Side-chain swaps in a minibinder against a pre-mRNA splicing factor

Target, a pre-mRNA splicing factor: MSRHHPDLVMCRKQSGIAIGRLCDKCDGKCPVCDSYVRPTTLVRICDECSFGNYQNKCVVCGGEGISDAFYCFECTRLEKDRDGCPKIINLGSSRTDLFYQKKTNRTF

Starting minibinder: PSYEEILANTKEPLRYLLRKIRETRSRKQKRRNIRDAIYAYETLIEVYAEIGRDEEVAEIEREREEVIRRNAEYLPEPQ

Co-folded model of the target and the binder:
Amino acid sequence: MSRHHPDLVMCRKQSGIAIGRLCDKCDGKCPVCDSYVRPTTLVRICDECSFGNYQNKCVVCGGEGISDAFYCFECTRLEKDRDGCPKIINLGSSRTDLFYQKKTNRTF
Amino acid sequence: PSYEEILANTKEPLRYLLRKIRETRSRKQKRRNIRDAIYAYETLIEVYAEIGRDEEVAEIEREREEVIRRNAEYLPEPQ
Repeated sequence: MSRHHPDLVMCRKQSGIAIGRLCDKCDGKCPVCDSYVRPTTLVRICDECSFGNYQNKCVVCGGEGISDAFYCFECTRLEKDRDGCPKIINLGSSRTDLFYQKKTNRTF
Repeated sequence: PSYEEILANTKEPLRYLLRKIRETRSRKQKRRNIRDAIYAYETLIEVYAEIGRDEEVAEIEREREEVIRRNAEYLPEPQ
């Protein structure tokens, strides 16, 4: 939970075959712990997160996807790659408030 | 999960990335795929080394070097 604001919500629906994407800003991040570690397991997202308005959107921030997402080794060891779709789905309604809270509450 | 499961899970993305390197027309996307494949190889090497599988370490190192050599024109300097 290092960089994710505590109010952000992951989808957690059952993953399908679609591969999660990352934007240029988030490129290289593990979507669970936000660390920039060597990739271990390919991120799979649910069908809903791979279709329509979410197609090719970054699983972390919603920006335009430019690379494939991976879980890091530690998250794979802890089986956090098996907890369902890691796409953050609470991006639009509270992002400004979350950023302001994060800025004033810097302990992560 | 067992180390064998972690290894299998890492080999799947590697196969996917190697296919993407062959198929992708975009130089930027191909470069990212090569970077990620190299990192996936390094993950395999670390896990095999941790469990003492030295023959697999050597094999994976050779595979990584071949991918680097084949795709040298797409790699950032130095090669």

All structures and effects on binding were predicted by computation, not measured by experiment.

By the model's reckoning, the E12Q+Q29F+R32Y mutant was a weaker binder than the starting design. Binder E12 and R32 had formed salt bridges with target R44 and D27, respectively, while binder Q29 only grazed the surface. Losing both charge pairs may have mattered, but the mutant could not be placed reliably on the target.

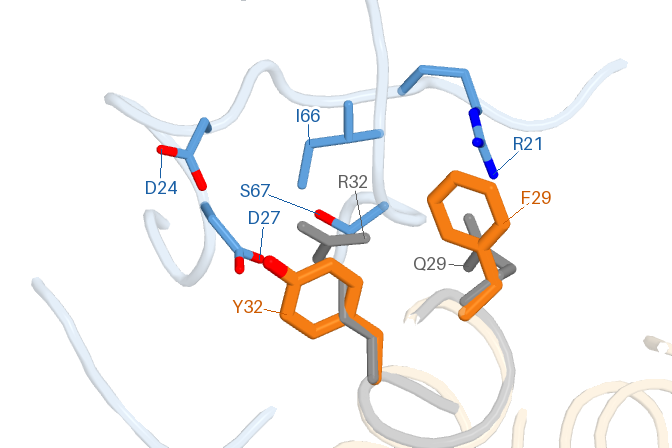
Binder R32Y and Q29F are overlaid on the earlier pose near target R21, D27 and I66, with old side chains gray, new ones orange and target residues blue. The close-ups each come from a single predicted structure, whose polar contacts are dashed; the text counts only contacts that most of the models share.

With R32V+T43W, the binder was predicted to bind more loosely. Valine could not reproduce the salt bridge from binder R32 to target D27, and tryptophan added bulk beside target R38 and P39. The binding geometry was uncertain, so neither swap could be singled out.

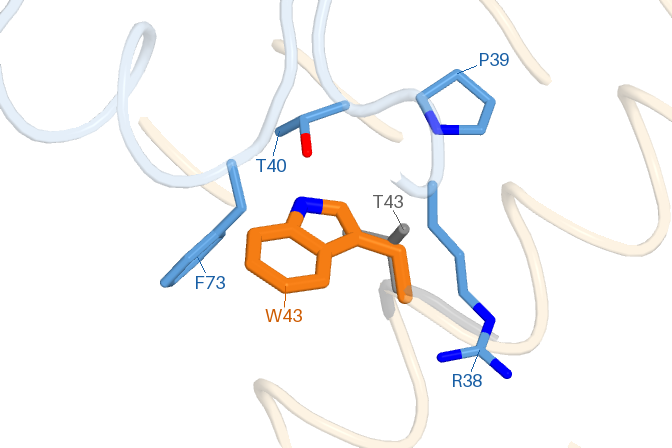
Binder T43W is overlaid on the earlier pose beside target R38, P39, T40 and F73.

The binder with I6E+L17A was expected to bind less avidly than the starting design. In its first helix, I6 had rested against target F73 and L17 against target F70. No dependable pose emerged, but a carboxylate and a methyl group would probably cover these aromatic rings poorly.

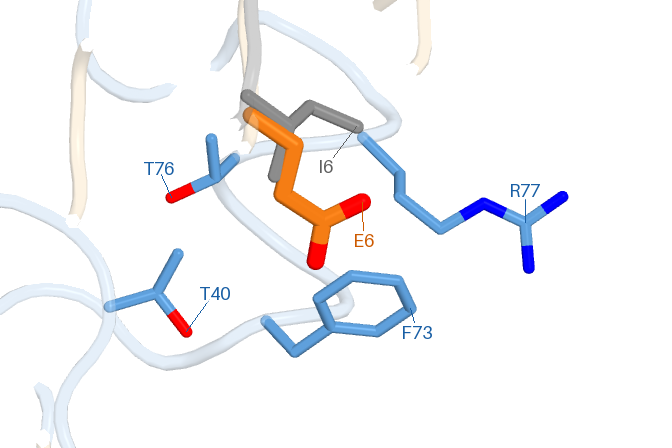
Binder I6E is overlaid on the earlier pose near target F73, T76 and R77.

P1Y+E46Q yielded a binder computed to grip about as firmly as the starting design, and it was not kept. Binder Y1 made a backbone hydrogen bond with target R77 in place of proline's packing. Binder Q46 replaced a salt bridge to target R38 with a hydrogen bond, suggesting that a neutral polar partner could serve there.

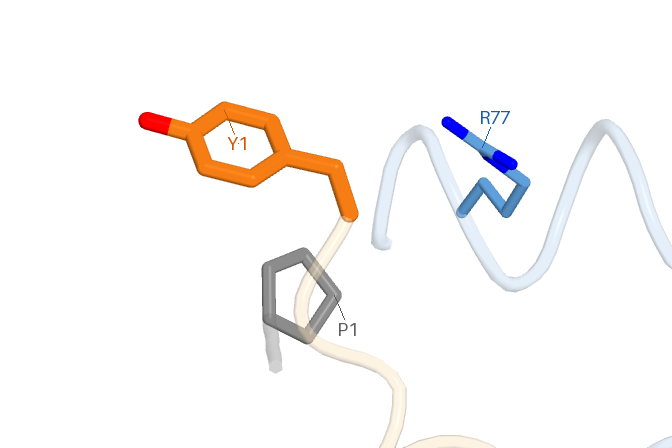
Binder P1Y is shown beside target R77, with the old binder overlaid on the new pose.

Modeling suggested that K20Y+N33L+D36N loosened binding. Binder K20 and N33 had only brushed target D68, and binder D36 had lain near target P39 and F70. These marginal contacts did not explain the loss, and the mutant's placement was unresolved.

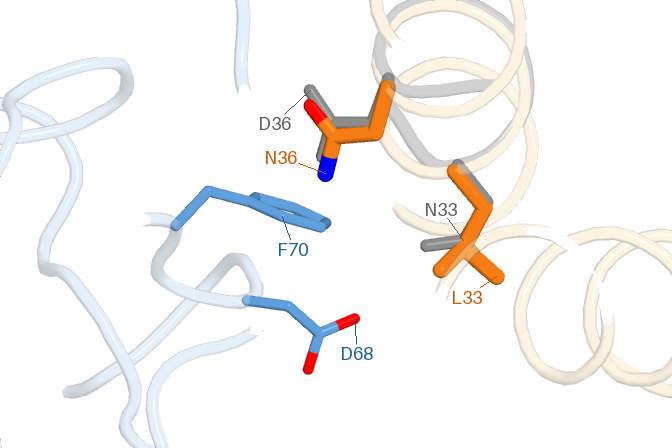
Binder D36N and N33L are overlaid on the earlier pose near target D68 and F70.

The model rated T10N+R35H a weaker binder than the starting design and gave it no clear pose. Binder T10 had scarcely met target T40, whereas binder R35 had formed a salt bridge with target D27. The shorter, mostly neutral histidine was unlikely to keep that bridge, although its share of the loss was unknown.

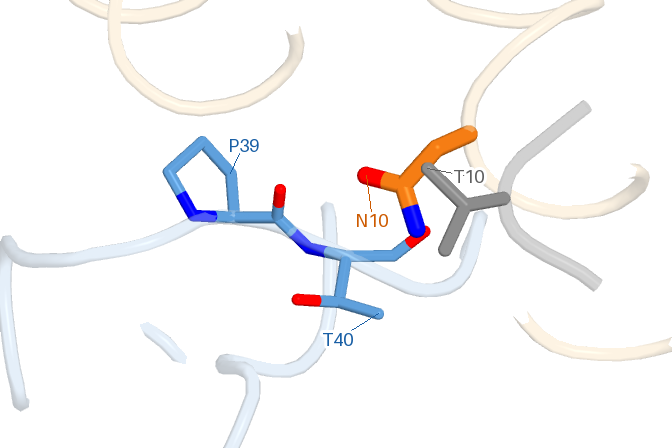
Binder T10N is shown with target P39 and T40.

Once E5Q+L17R+R35E was introduced, the binder was predicted to bind more loosely, with no well-defined orientation. Binder E5 had made little contact. L17R put a charge where leucine had covered target F70, and R35E put an acid near target D27, either of which could have been unfavorable in this design.

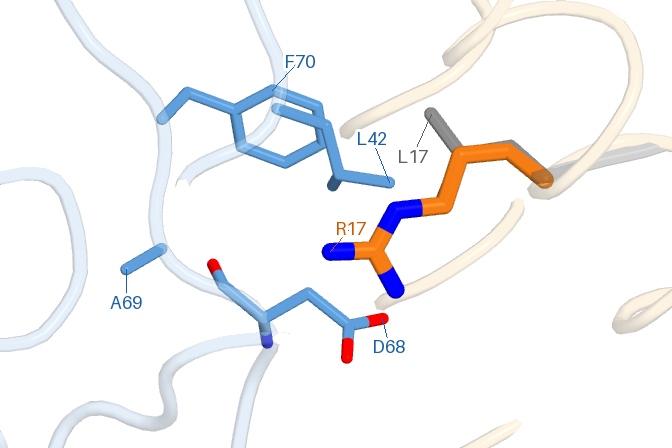
Binder L17R is overlaid on the earlier pose near target L42, D68 and F70.

The P13L+Y16I+R35K mutant was expected to bind less avidly than the starting design. Binder P13 had sat against target L42 and F70, while binder Y16 had packed against target I19, L42 and D68 and hydrogen-bonded to the last. The new contacts were uncertain, but lysine preserved the charge at binder position 35, whereas isoleucine lacked tyrosine's ring and hydroxyl.

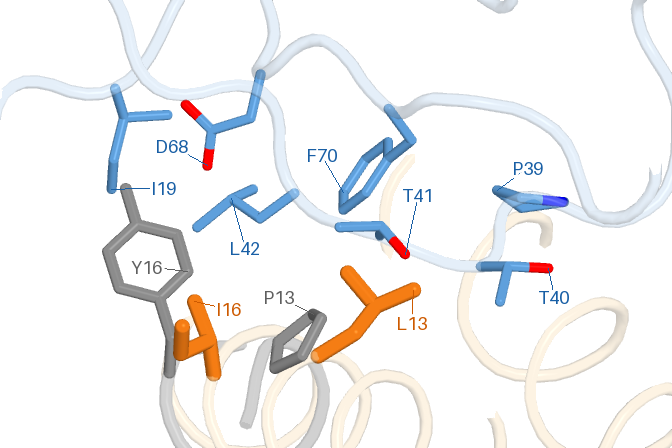
Binder P13L and Y16I are shown with target I19, L42, D68 and F70.

Y3F+Y16G+E42D gave a binder computed to grip less firmly, so the starting design remained the best design so far. Binder Y3 and E42 had made little or no contact, but glycine removed the whole Y16 side chain from target I19, L42 and D68 and could also have destabilized the helix. That explanation was plausible, though there was no trustworthy pose to support it.

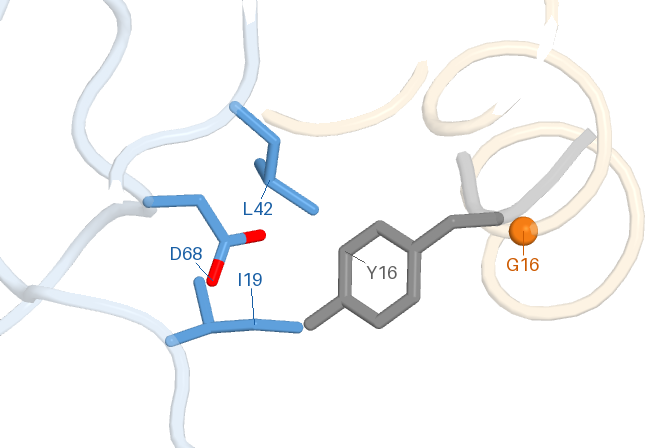
Binder Y16G is overlaid on the earlier pose beside target I19, L42 and D68.

The modeled complex suggested that E5R+D36N tightened binding, and this mutant became the best design so far. Where binder E5 had only skimmed target R82, arginine formed a salt bridge with target D81, hydrogen-bonded to the backbone of target T76 and lay along target E79. Binder N36 packed against target F70, a surface likely to suit a neutral amide better than a carboxylate. Together, these gains apparently outweighed the nearby like charge of target R82 and the lost contact between binder P1 and target R77.

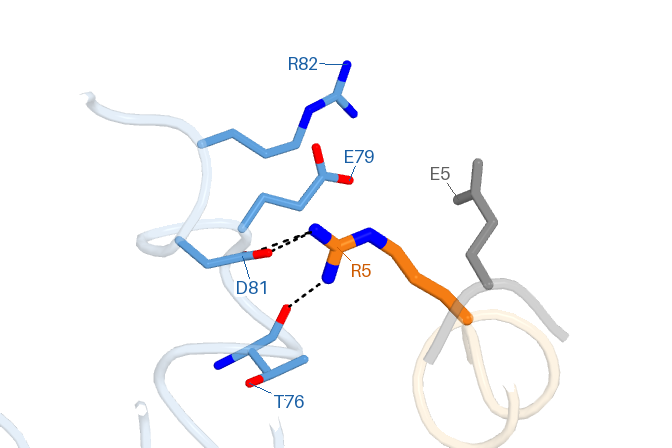
Binder E5R is shown with target T76, E79, D81 and R82.

By the model's estimate, R5P+E12Y+R35L was a far weaker binder than the best design so far, and it had no reliable pose. The swaps removed the side chains that had formed salt bridges with target D81, R44 and D27, respectively. Proline, which lacks a backbone amide hydrogen, may also have disturbed the first helix.

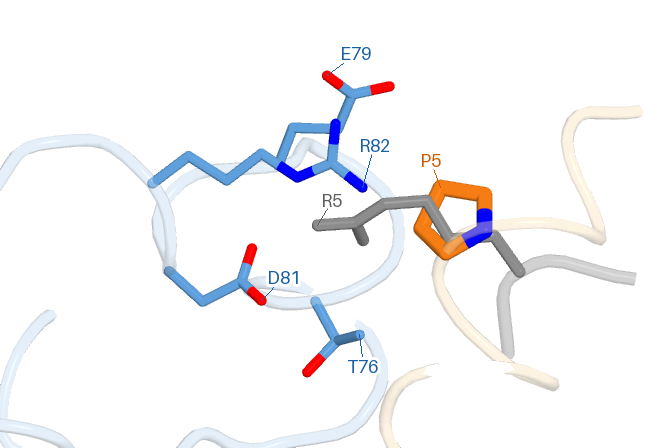
Binder R5P is shown with target T76, E79, D81 and R82.

With R32Y+R35Y in place, the binder was predicted to bind much as before, and the swaps were not retained. Salt bridges to target D24 and D27 disappeared, but binder Y32 lay against target D27, I66 and S67, and binder Y35 and I38 met target F108. This packing, with a new hydrogen bond from binder N36 to target R106, appeared to compensate.

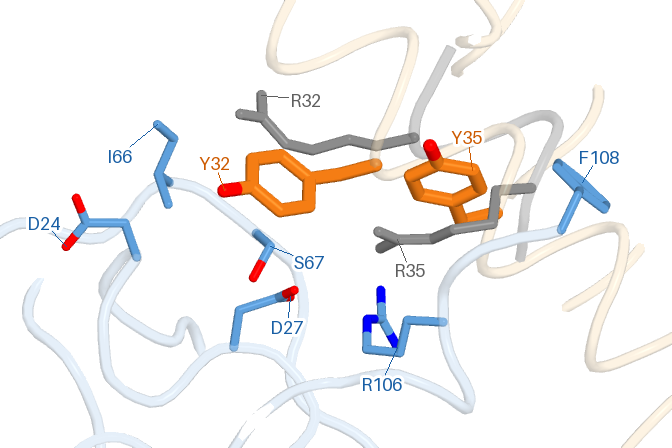
Binder R32Y and R35Y are shown with target D24, D27, I66, S67, R106 and F108.

The binder with R35E+E42P was expected to bind about as avidly as the best design so far, which stayed unchanged. Binder E35 made no steady contact, binder P42 traded a salt bridge with target R38 for packing against it, and binder P13 gained contact with target T41. The bridge from binder R35 to target D27 therefore seemed dispensable in this background.

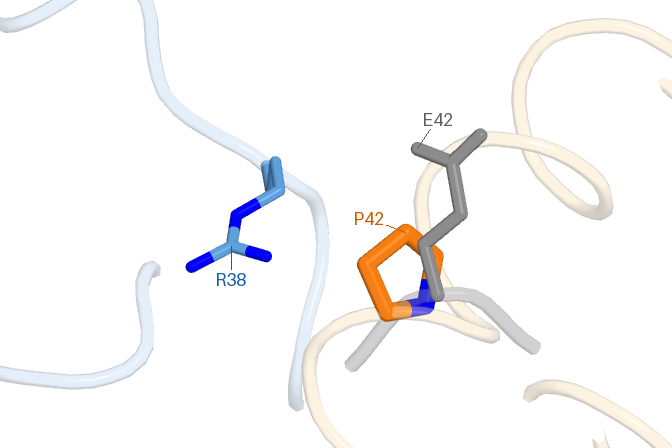
Binder E42P is shown beside target R38.

T10N+P13V yielded a binder predicted to grip far more firmly, and both swaps were carried forward. Binder V13 kept proline's contacts with target L42 and F70 and added target T41, while binder N10 formed a backbone-to-backbone hydrogen bond with target T40. Nearby, binder N9 gained a hydrogen bond to target T41 and binder E12 packed against target L42. The small, branched valine may have let the helix settle against this target loop, but the swaps were not tested separately.

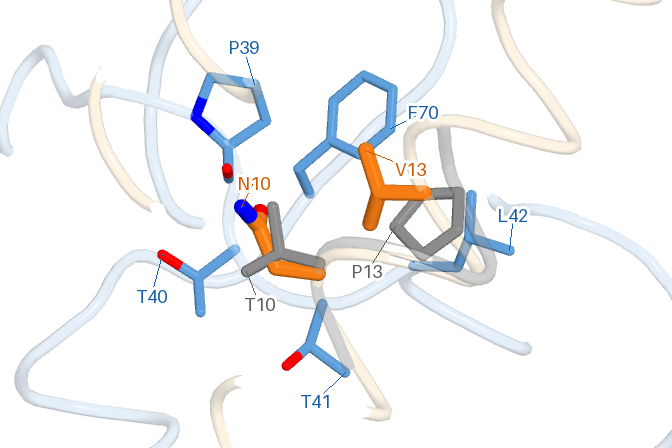
Binder P13V and T10N are shown with target P39, T40, T41, L42 and F70.

The modeled complex indicated that R32H+T43W loosened binding relative to the best design so far. Binder H32 still touched target I66 and S67 but lost the salt bridge to target D27 and a hydrogen bond to the backbone of I66. Binder W43 packed against target R38, T40 and F73 and hydrogen-bonded to target T40. Either these additions did not repay the loss of arginine or the bulky ring carried a cost of its own.

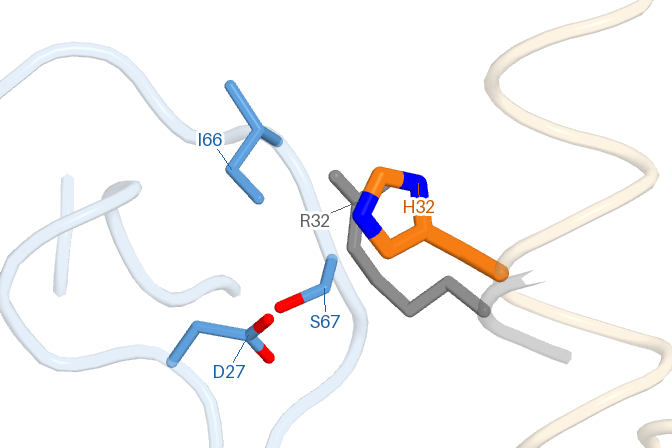
Binder R32H is shown with target D27, I66 and S67.

The model judged L17P+T43R a far weaker binder than the best design so far and could not position it with confidence. Proline replaced the leucine covering target F70 and probably distorted the first helix. Arginine at binder position 43 may also have been repelled by target R38.

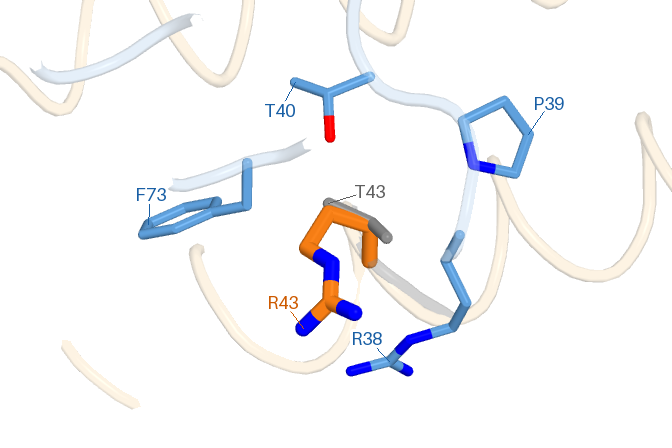
Binder T43R is overlaid on the earlier pose near target R38, P39, T40 and F73.

Once N10T+A40T+T43V was introduced, the binder was predicted to bind more tightly, and the swaps were kept. Binder T40 hydrogen-bonded to the backbone of target P39, and binder V43 packed against target R38. The restored binder T10 kept the backbone pairing with target T40 and added a side-chain hydrogen bond to that backbone, so the pairing did not require asparagine. Binder V13 spread onto target P39 and T40, while binder R35 lost its bridge to target D27 and binder Y39 its packing against target P39. A closer fit to this loop probably explained the joint gain.

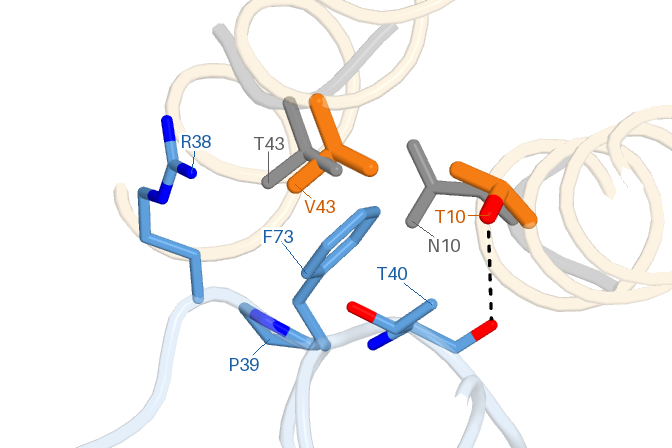
Binder T43V and N10T are shown with target R38, P39, T40 and F73.

The best design overall carried E5R+P13V+D36N+A40T+T43V and was predicted, with a confidently modeled interface, to bind far better than the starting design.

Final sequence: PSYERILANTKEVLRYLLRKIRETRSRKQKRRNIRNAIYTYEVLIEVYAEIGRDEEVAEIEREREEVIRRNAEYLPEPQ

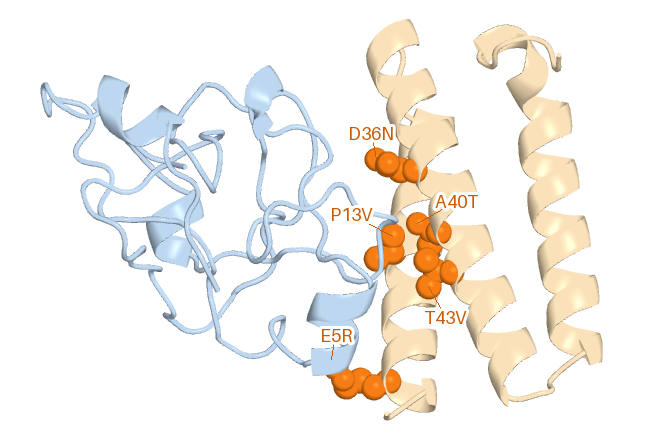
The whole final complex is shown with the target pale blue, the binder pale orange and the side chains that differ from the start as orange spheres.

Overall, the predictions favored a first helix that covered the target's hydrophobic residues: binder I6 on target F73, a compact V13 on target L42 and F70, an aromatic Y16 on target I19 and L42 with a hydrogen bond to D68, and binder L17 on target F70. Along the target loop from R38 to T41, they favored small hydrogen-bonding residues at binder positions 9, 10 and 40, and modest, uncharged side chains at 36 and 43. Complementary charges surrounded this core, with binder R5, E12, R32 and E46 paired with target D81, R44, D27 and R38, respectively. Tyrosine at binder position 32, glutamine at 46 and loss of arginine at 35 were each tolerated in certain combinations. Although no swap was tested alone, the predictions argued against charges at binder positions 6 and 17, loss of the Y16 ring or the E12 charge, proline at 5 or 17, and tryptophan or arginine at 43.